The target is a DUF6969 domain-containing protein from Pseudomonadota, and the sequence may be one domain of it: MNDNTFEIDNNVFTKLSRIQLELMADAGARIIECYRVLQKGGLNIVGEVLKGQGEFYELEHYPKDDVFDGETNSQYYYHAHRAETSENGHFHTFLRQPGMPPGLLPVPHDGAESWPEGRDSLSHLIGISMDAYGFPLGLFATNRWVTAEAWYKAEDVIAMLDHFRIDHAYPSWPVNLWISAMLVLFRPQIEALIQQRDQIIADWKLKHTGMDVYEDRELEITGYASINVEQQIRHVVAAIGKHDMST

The binder is a 73-residue minibinder, and its starting sequence is: MEPKRKILTVEEFLKLWRLAKEARESGSDSAQVGILPDINEKDEIVVTFLPPEEIEEYKDYDNFFLVPAFYLR

Folding the sequences together gives this model.
């Protein structure tokens, strides 16, 4: 199986604008506050999306029927694809067509598989791998068949990131604030993973002719980056200290 | 008052960050203390707290920002 593990270059932080670094610091503060509030009540991120849902089964979305924000057209669900050895789950995040920047269209597609169209179209943004204690382990991108999305080019998906926000109480307001802030705090890794996703697809297409690359079940994960929330915040602090005021 | 250097946890630093942002956005007239954050060789957040008499000397530094003085109590 293809190992597309990715490590971000720390130099990327020194190239971010002061405004972006401040947004990332604010997102980090929100994430830490969400952890504090949940932990004070004996709760965690994963527990909140699973509560009241019965037993945790592979192939099901948690909470039932996914979480949507009707204002932003953002969507997520929690999913396990556990085999036999350990229980890890992950979030999948999406933006649906009415929430996208105007004029974005999926890439041209000549394969037999039908993609979601018009207002039913959606794009995956990023996956967030979680441990059993409700803390994030990594970020990952996938092929189209995994999520049944319409495929938008990397530049367009990156533009969608600014539009993702879940701001309501179902299933848990701290979880919804947390997931929204995760996409801000880890913006550099997410952009890199989305760009790598398209490169991996292009390279795979060249090596595996005669097949619709977006439907090739041998290509599932198009990139993975291990993360740590506190370490990311330390990188942001270090970059703020080095930023030139004149730029 | 002498500048003091303290090692802060991520949570402690982010509390300062929020307080500074809130004070700036509200136009607070509260007395201000300058702070200079950095990262040491052990990857720890180190903050230097500047007394009011030193603020003018550092106001043009990239990493300088202000927090309400009551934080030091």
């Amino acid at each position: 199986m293809n190992d597309n593990t990715f490590e971000i270059d720390n130099n990327v932080f020194t190239k971010l604008s002061r405004i972006q670094l401040e947004l990332m610091a604010d997102a980090g503060a929100r994430i830490i506050e969400c952890y504090r509030v949940l932990q004070k009540g004996g709760l965690n991120i994963v527990g909140e999306v699973l509560k009241g849902q019965g037993e945790f089964y592979e192939l099901e979305h948690y909470p039932k029927d996914d979480v949507f924000d009707g204002e932003t057209n953002s969507q997520y669900y929690y999913h396990a694809h556990r085999a036999e050895t350990s229980e890890n789950g992950h979030f999948h995040t999406f933006l649906r067509q009415p929430g996208m920047p105007p004029g974005l269209l999926p890439v041209p597609h000549d394969g037999a598989e039908s993609w979601p169209e018009g207002r039913d179209s959606l794009s995956h943004l990023i996956g967030i791998s979680m441990d059993a204690y409700g803390f994030p382990l990594g970020l990952f991108a996938t092929n189209r068949w995994v999520t049944a999305e319409a495929w938008y080019k990397a530049e367009d998906v990156i533009a969608m990131l600014d539009h993702f926000r879940i701001d309501h109480a179902y299933p848990s307001w701290p979880v919804n604030l947390w997931i929204s802030a995760m996409l801000v705090l880890f913006r550099p890794q997410i952009e890199a993973l989305i760009q790598q996703r398209d490169q991996i697809i292009a390279d795979w297409k060249l090596k595996h002719t005669g097949m619709d690359v977006y439907e090739d079940r041998e290509l599932e994960i198009t990139g993975y980056a291990s993360i740590n929330v506190e370490q990311q915040i330390r990188h942001v602090v270090a970059a703020i200290g080095k930023h030139d005021m004149s730029t | 008052m002498e500048p003091k250097r303290k090692i802060l946890t991520v949570e402690e630093f982010l509390k300062l960050w929020r307080l500074a942002k809130e004070a700036r956005e509200s136009g607070s007239d509260s007395a201000q203390v300058g702070i200079l954050p950095d990262i040491n060789e052990k990857d720890e957040i180190v903050v230097t707290f500047l007394p009011p008499e030193e603020i003018e000397e550092y106001k043009d530094y990239d990493n300088f920002f202000l927090v309400p003085a009551f934080y030091l109590r």

Every structure, contact and ranking described here is computed, and no experiment stands behind any of them.

Trial 1 makes one replacement, p.Ala23Met, in the binder's first helix. The starting design's predicted placement is too uncertain to say what Ala23 touches. The replacement is predicted to bind better, so it joins the parent sequence. Met23 itself has no steady contact with the target. The contacts therefore don't explain the gain, though a longer nonpolar side chain may help the binder's own packing.

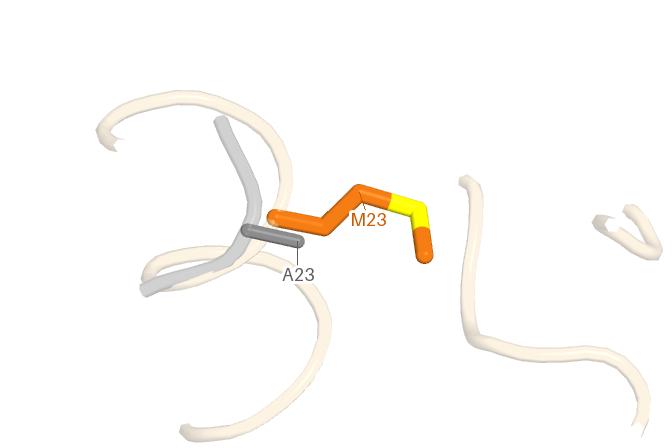
Close-up of p.Ala23Met, with the old side chain in gray and the new one in orange; the target, blue in these views, has no residue close enough to be drawn. In every panel, a dashed line is a polar contact in that particular model; the text follows the consensus of the predictions, so the two can differ.

Trial 2 combines p.Asp38Ile + p.Ile39Trp, neighbors on the binder's second strand. In the parent sequence Asp38 only grazes the target's Val237, while Ile39 lies against Arg234, Val237 and Ala238. Predicted affinity falls sharply, and the parent sequence stands. The variant has no reliable predicted placement, so its new contacts can't be read. Tryptophan is much larger than isoleucine and may be too bulky here, but the pair was changed together and the blame can't be divided.

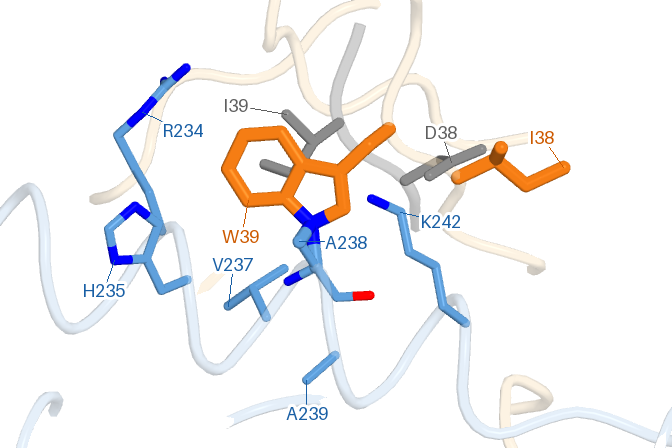
Close-up of p.Asp38Ile + p.Ile39Trp, with target residues Arg234, His235, Val237, Ala238, Ala239 and Lys242.

Trial 3 tests p.Trp17Tyr, in the middle of the first helix. Trp17 rests against the target's Glu22, Ala25 and Ile240 and hydrogen-bonds to Asp26. With tyrosine there, the binder is predicted to bind far worse, and the parent sequence is kept. The model no longer settles on a clear placement. Tyrosine is also aromatic and can also hydrogen-bond, so the likelier shortfall is its smaller size.

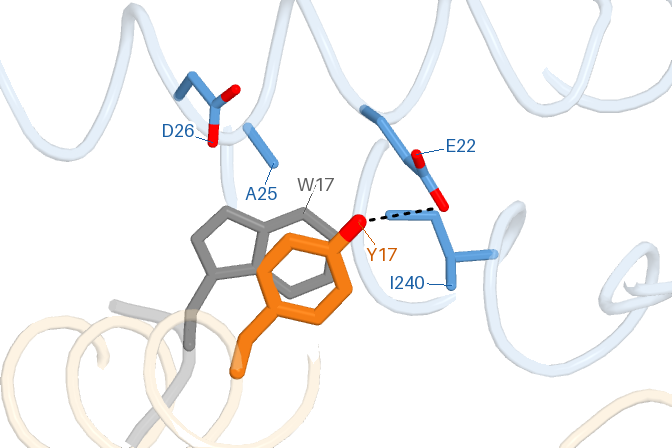
Close-up of p.Trp17Tyr, with target residues Glu22, Ala25, Asp26 and Ile240.

Trial 4 brings in p.Trp17His + p.Asn63Ser. Trp17 has the contacts just described, and Asn63, in a loop near the binder's C-terminal end, sits against the target's Gly241. There is a large drop in predicted affinity, so the parent sequence carries on unchanged. No trustworthy interface remains to inspect. Histidine is smaller and more polar than tryptophan, which probably costs nonpolar contact with Ala25 and Ile240; the share due to Ser63 is unknown.

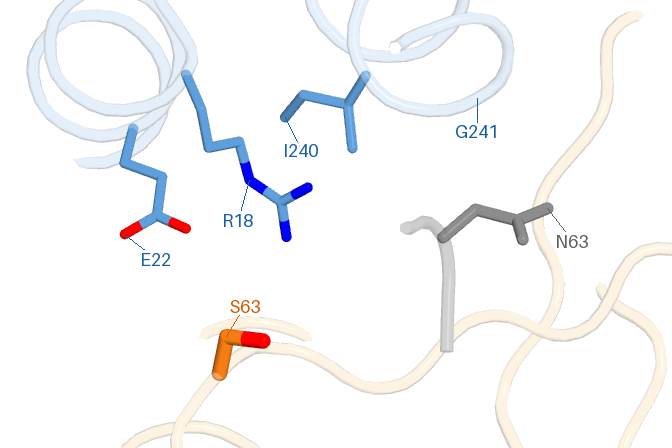
Close-up of p.Asn63Ser, laid onto the earlier design's pose, with target residues Arg18, Glu22, Ile240 and Gly241.

Trial 5 joins p.Lys42Asn + p.Asp60Glu + p.Phe65Leu. Lys42 and Asp60 are loop residues without steady target contacts. Phe65, on the fourth strand, covers the target's Arg18 and Ile240. This variant is predicted to bind worse, and the parent sequence remains as it was. Its placement is too uncertain for contacts to be assigned. Leucine keeps the nonpolar character of phenylalanine but loses the flat aromatic ring, a plausible cost beside Arg18 and Ile240, although the other two replacements may contribute.

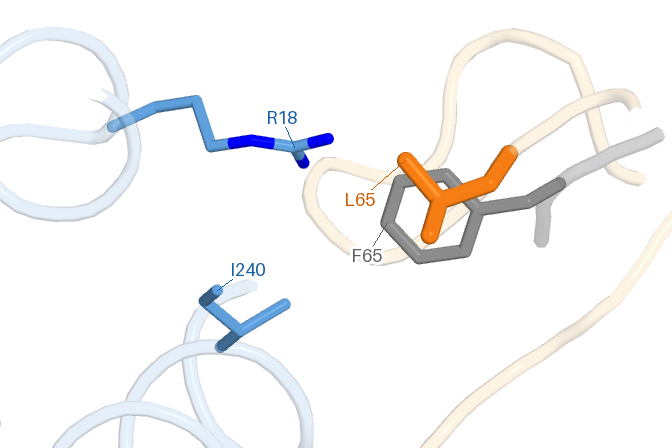
Close-up of p.Phe65Leu, with target residues Arg18 and Ile240.

Trial 6 returns to the second strand with p.Ile39Val alone. Ile39 touches the target's Arg234, Val237 and Ala238. Predicted affinity increases, and valine enters the parent sequence. Val39 keeps Val237 and Ala238 but gives up Arg234, so the gain doesn't come from more contacts. A slightly smaller nonpolar side chain may simply fit this spot more comfortably.

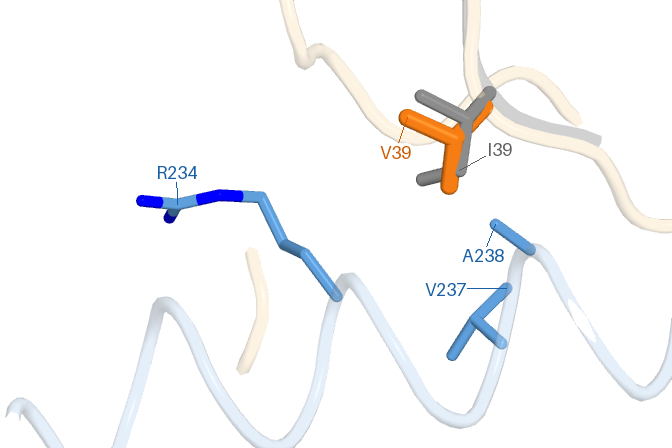
Close-up of p.Ile39Val, with target residues Arg234, Val237 and Ala238.

Trial 7 alters three charged residues: p.Arg18Phe + p.Lys21Glu + p.Asp43Ser. The binder's Arg18 makes only slight contact with the target's Ala29 and Glu33. Lys21 forms a salt bridge with Asp26. Asp43, on the third strand, hydrogen-bonds to Gln231, forms a salt bridge with Arg234 and also bonds to Arg234 through its own backbone. The combination is predicted to bind much worse, leaving the parent sequence in place. The predicted interface becomes unreadable. Glu21 would set negative charge against Asp26, and Ser43 can't pair its charge with Arg234, so lost charge matching is a reasonable suspect; the trial doesn't separate the three.

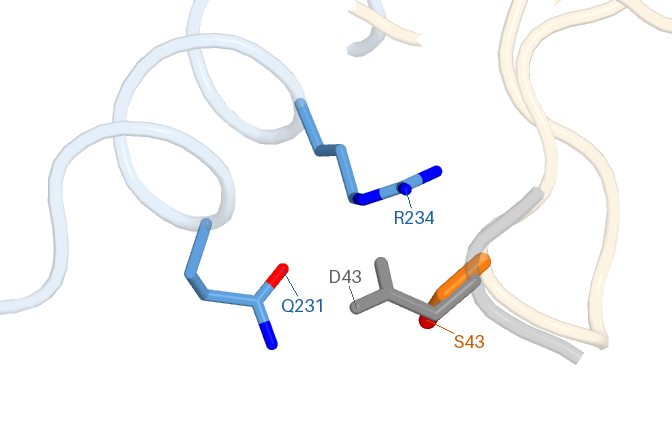
Close-up of p.Asp43Ser, with target residues Gln231 and Arg234.

Trial 8 repeats p.Trp17Tyr, now in a parent sequence that carries Val39. Trp17 still lies against the target's Glu22, Ala25 and Ile240, with its hydrogen bond to Asp26. Again predicted affinity decreases by a large margin, and tryptophan stays. Once more no dependable placement emerges. The smaller ring seems no better suited to this site with valine at position 39 than it was with isoleucine.

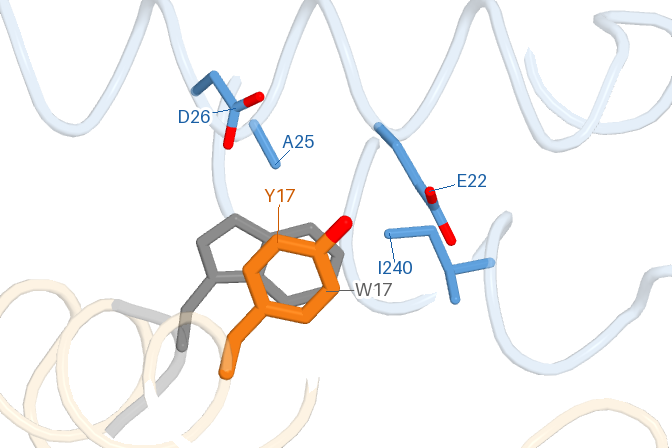
Close-up of p.Trp17Tyr in the later parent sequence, with target residues Glu22, Ala25, Asp26 and Ile240.

Trial 9 pairs p.Phe13Met + p.Tyr61His. Phe13, one helical turn before Trp17, packs against the target's Val237; Tyr61, in the loop before Asn63, has no steady contact. The pair is predicted to bind far worse and is not carried forward. The model offers no firm placement for it. Methionine is nonpolar but flexible and not aromatic, which may make it a poorer partner for Val237, though His61 could also be at fault.

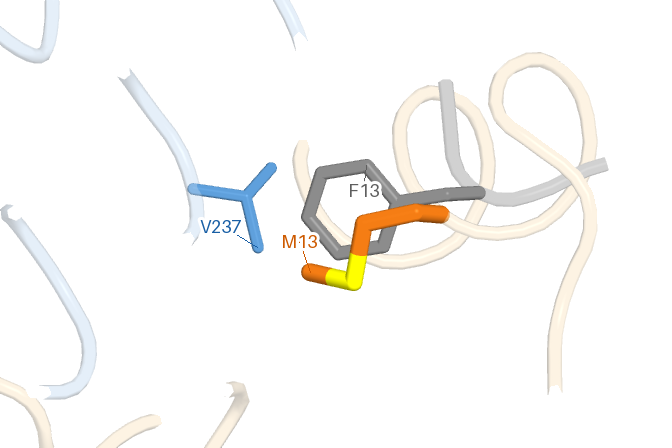
Close-up of p.Phe13Met, with target residue Val237.

Trial 10 groups p.Val10Thr + p.Glu11Gly + p.Val39Leu. Near the start of the first helix, Val10 touches the target's Glu230 and Ile233, and Glu11 lies along Ile32. Val39 covers Val237 and Ala238. Predicted affinity drops steeply, and the parent sequence is retained. No contacts can be read with confidence afterward. Threonine is more polar than valine, and glycine has no side chain to lay on Ile32, so the helix probably loses some of its grip; Leu39 can't be judged separately.

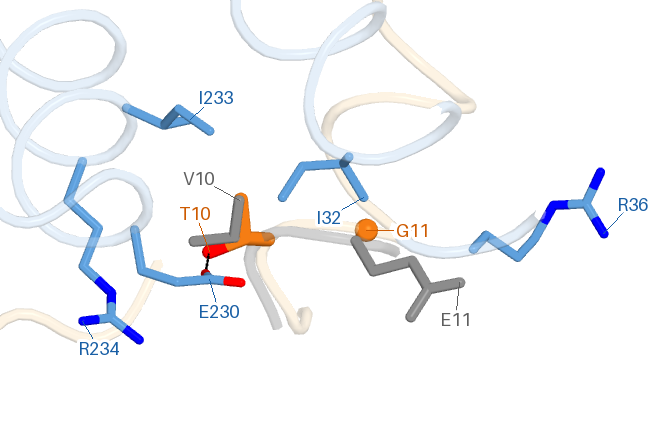
Close-up of p.Val10Thr + p.Glu11Gly, with target residues Ile32, Arg36, Glu230, Ile233 and Arg234.

Trial 11 introduces p.Pro37Asn + p.Phe65Thr. Pro37, on the second strand, comes just within reach of the target's Val237 and Gly241, while Phe65 packs against Arg18 and Ile240. The double replacement is predicted to bind far worse, so neither residue changes in the parent sequence. The predicted complex loses its definition. Threonine is small and polar where phenylalanine offers a broad nonpolar ring, and that is the more likely weakness, since Pro37 has little contact to lose.

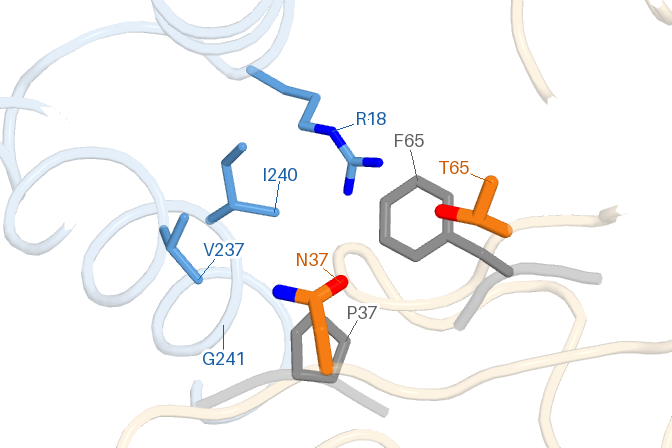
Close-up of p.Pro37Asn + p.Phe65Thr, with target residues Arg18, Val237, Ile240 and Gly241.

Trial 12 applies p.Phe13Trp + p.Leu19Ala in the first helix. Phe13 packs against the target's Val237, and Leu19 has no steady contact. Predicted affinity rises, and both replacements join the parent sequence. Trp13 still covers Val237, and Ala19 remains clear of the target. Elsewhere, the binder's Asp62 lets go of His243, and its Arg24 comes near the target's Arg18, a like-charge approach that should not help. Tryptophan's larger aromatic surface may account for the gain, but Ala19 can't be ruled out.

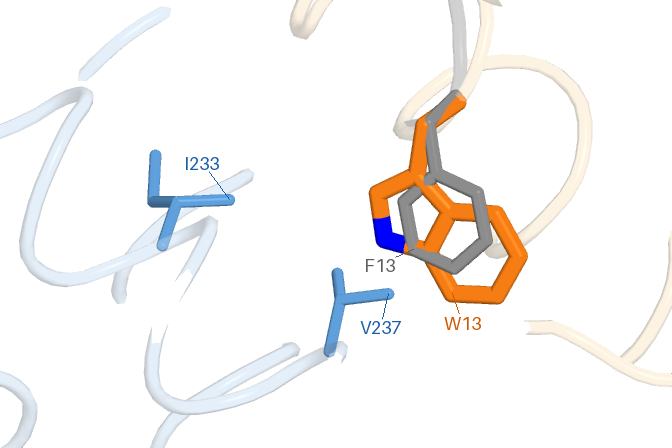
Close-up of p.Phe13Trp, with target residues Ile233 and Val237.

Trial 13 tries p.Trp13Phe + p.Asp62Leu + p.Asn63Ser. Trp13 sits on the target's Val237. Asp62 packs against Asp244 and Met245 and bonds to Arg18 through its backbone. The side chain of Asn63 hydrogen-bonds to the backbone of Gly241. The trio is predicted to bind worse, and the parent sequence holds. Here the new contacts are visible: Phe13 keeps Val237, Leu62 reaches Arg18 and His243 with backbone bonds to Arg18 and Asp244, and Ser63 turns to Ile240 and Asp244. The binder's Phe65 also loses Ile240. Serine's shorter side chain no longer holds Gly241, one possible cause among three replacements.

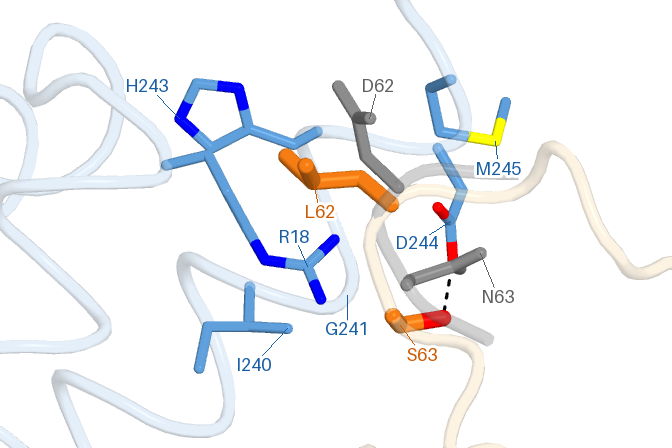
Close-up of p.Asp62Leu + p.Asn63Ser, with target residues Arg18, Ile240, Gly241, His243, Asp244 and Met245.

Trial 14 makes the single replacement p.Leu36Ile on the second strand. Leu36 has no steady contact with the target. Predicted affinity stays about level, and the parent sequence keeps leucine. Ile36 doesn't touch the target either, although the binder's Leu14 loses its contact with Ile233. Leucine and isoleucine are equal in size and similarly nonpolar, so a small effect away from the interface is unsurprising.

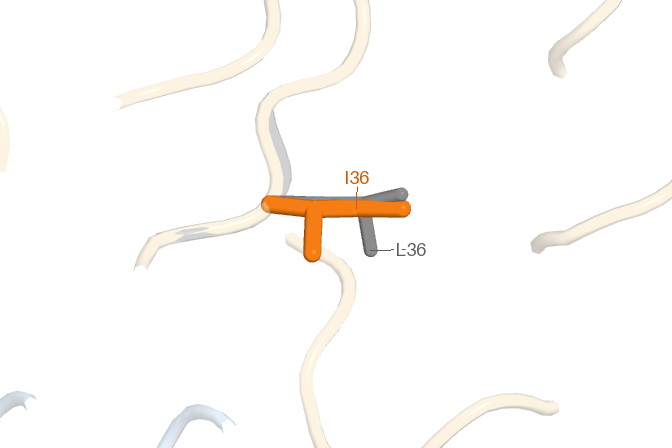
Close-up of p.Leu36Ile, with no target residue close enough to be drawn.

Trial 15 puts p.Leu36Ile together with p.Glu54Met + p.Asp62Leu. Leu36 and Glu54, the latter in the second helix, have no steady target contacts. Asp62 packs against Asp244 and Met245, with its backbone bonded to the target's Arg18. The set is predicted to bind better, and all three replacements are adopted. Leu62 keeps the backbone bond and now lies against His243, Met245 and Ser246. Trading a negative charge beside Asp244 for a nonpolar side chain near Met245 may help, but Met54 could share the credit.

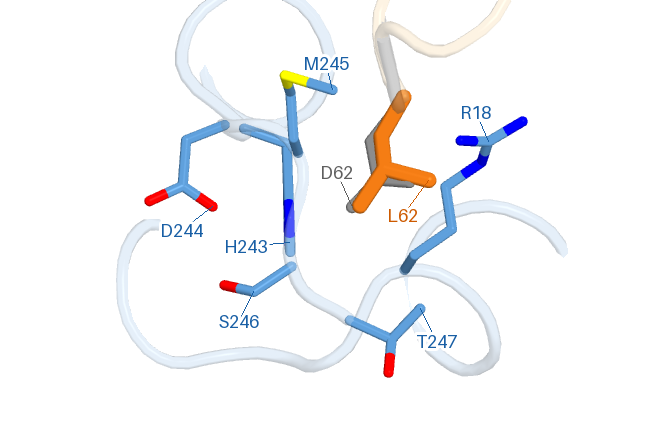
Close-up of p.Asp62Leu, with target residues Arg18, His243, Asp244, Met245, Ser246 and Thr247.

Trial 16 assembles p.Arg18Leu + p.Ile35Tyr + p.Asp38Gly. The binder's Arg18 barely reaches the target's Ala29, Ile35 has no steady contact, and Asp38 grazes Val237. Predicted affinity increases, and the three replacements enter the parent sequence. Leu18 now packs against Ala29, Tyr35 stays off the target and Gly38 still only grazes Val237. Trp13 gains Ala25, Ile233 and Ile240, while Arg24 loses both its salt bridge to Glu22 and its awkward closeness to the target's Arg18. An uncharged, nonpolar side chain plausibly suits Ala29 better, though the gain belongs to the set.

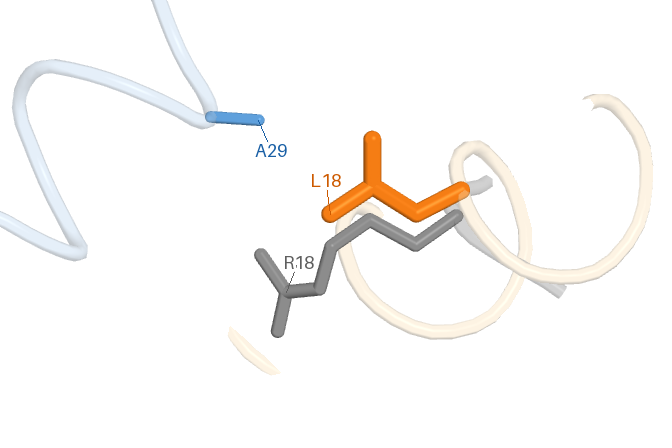
Close-up of p.Arg18Leu, with target residue Ala29.

The sequence left by trial 16 is the overall best, predicted to bind far better than the starting design and with a confident predicted interface: MEPKRKILTVEEWLKLWLAAKEMRESGSDSAQVGYIPGVNEKDEIVVTFLPPEMIEEYKDYLNFFLVPAFYLR

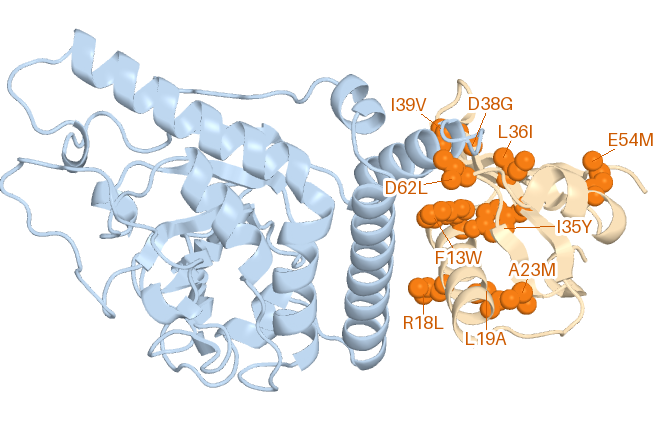
The whole final complex, with the target in pale blue, the binder in pale orange and the side chains that differ from the start as orange spheres.

What this target wants, as far as the predictions go, is a nonpolar helix face with large aromatics, framed by a few well-matched polar contacts. Position 17 gives the clearest lesson: they favor tryptophan, which packs on Glu22, Ala25 and Ile240 and bonds to Asp26, and tyrosine alone fails twice. Position 13 also appears to want tryptophan, which ends up among Ala25, Ile233, Val237 and Ile240, but each test there came with other replacements. Nearby, Val10, Leu14 and Leu18 supply smaller nonpolar contacts.

On the strands, position 39 favors valine over isoleucine, and the sets carrying tryptophan or leucine there do poorly. Phe65 is best left aromatic against Arg18 and Ile240, since both sets that replace it lose. Lys21 facing Asp26 and Asp43 facing Arg234 are worth keeping as matched charges, though they were only tested together. In the last loop, Asn63 holds the backbone of Gly241, and both sets with serine there fare worse. Leucine at position 62 appears in one losing set and one winning set, so it looks acceptable rather than proven.

The predictions advise against shrinking the aromatics, putting polar residues on the nonpolar face, or reversing charges opposite Asp26 and Arg234. They also show that contacts aren't everything: Met23 helps without touching the target.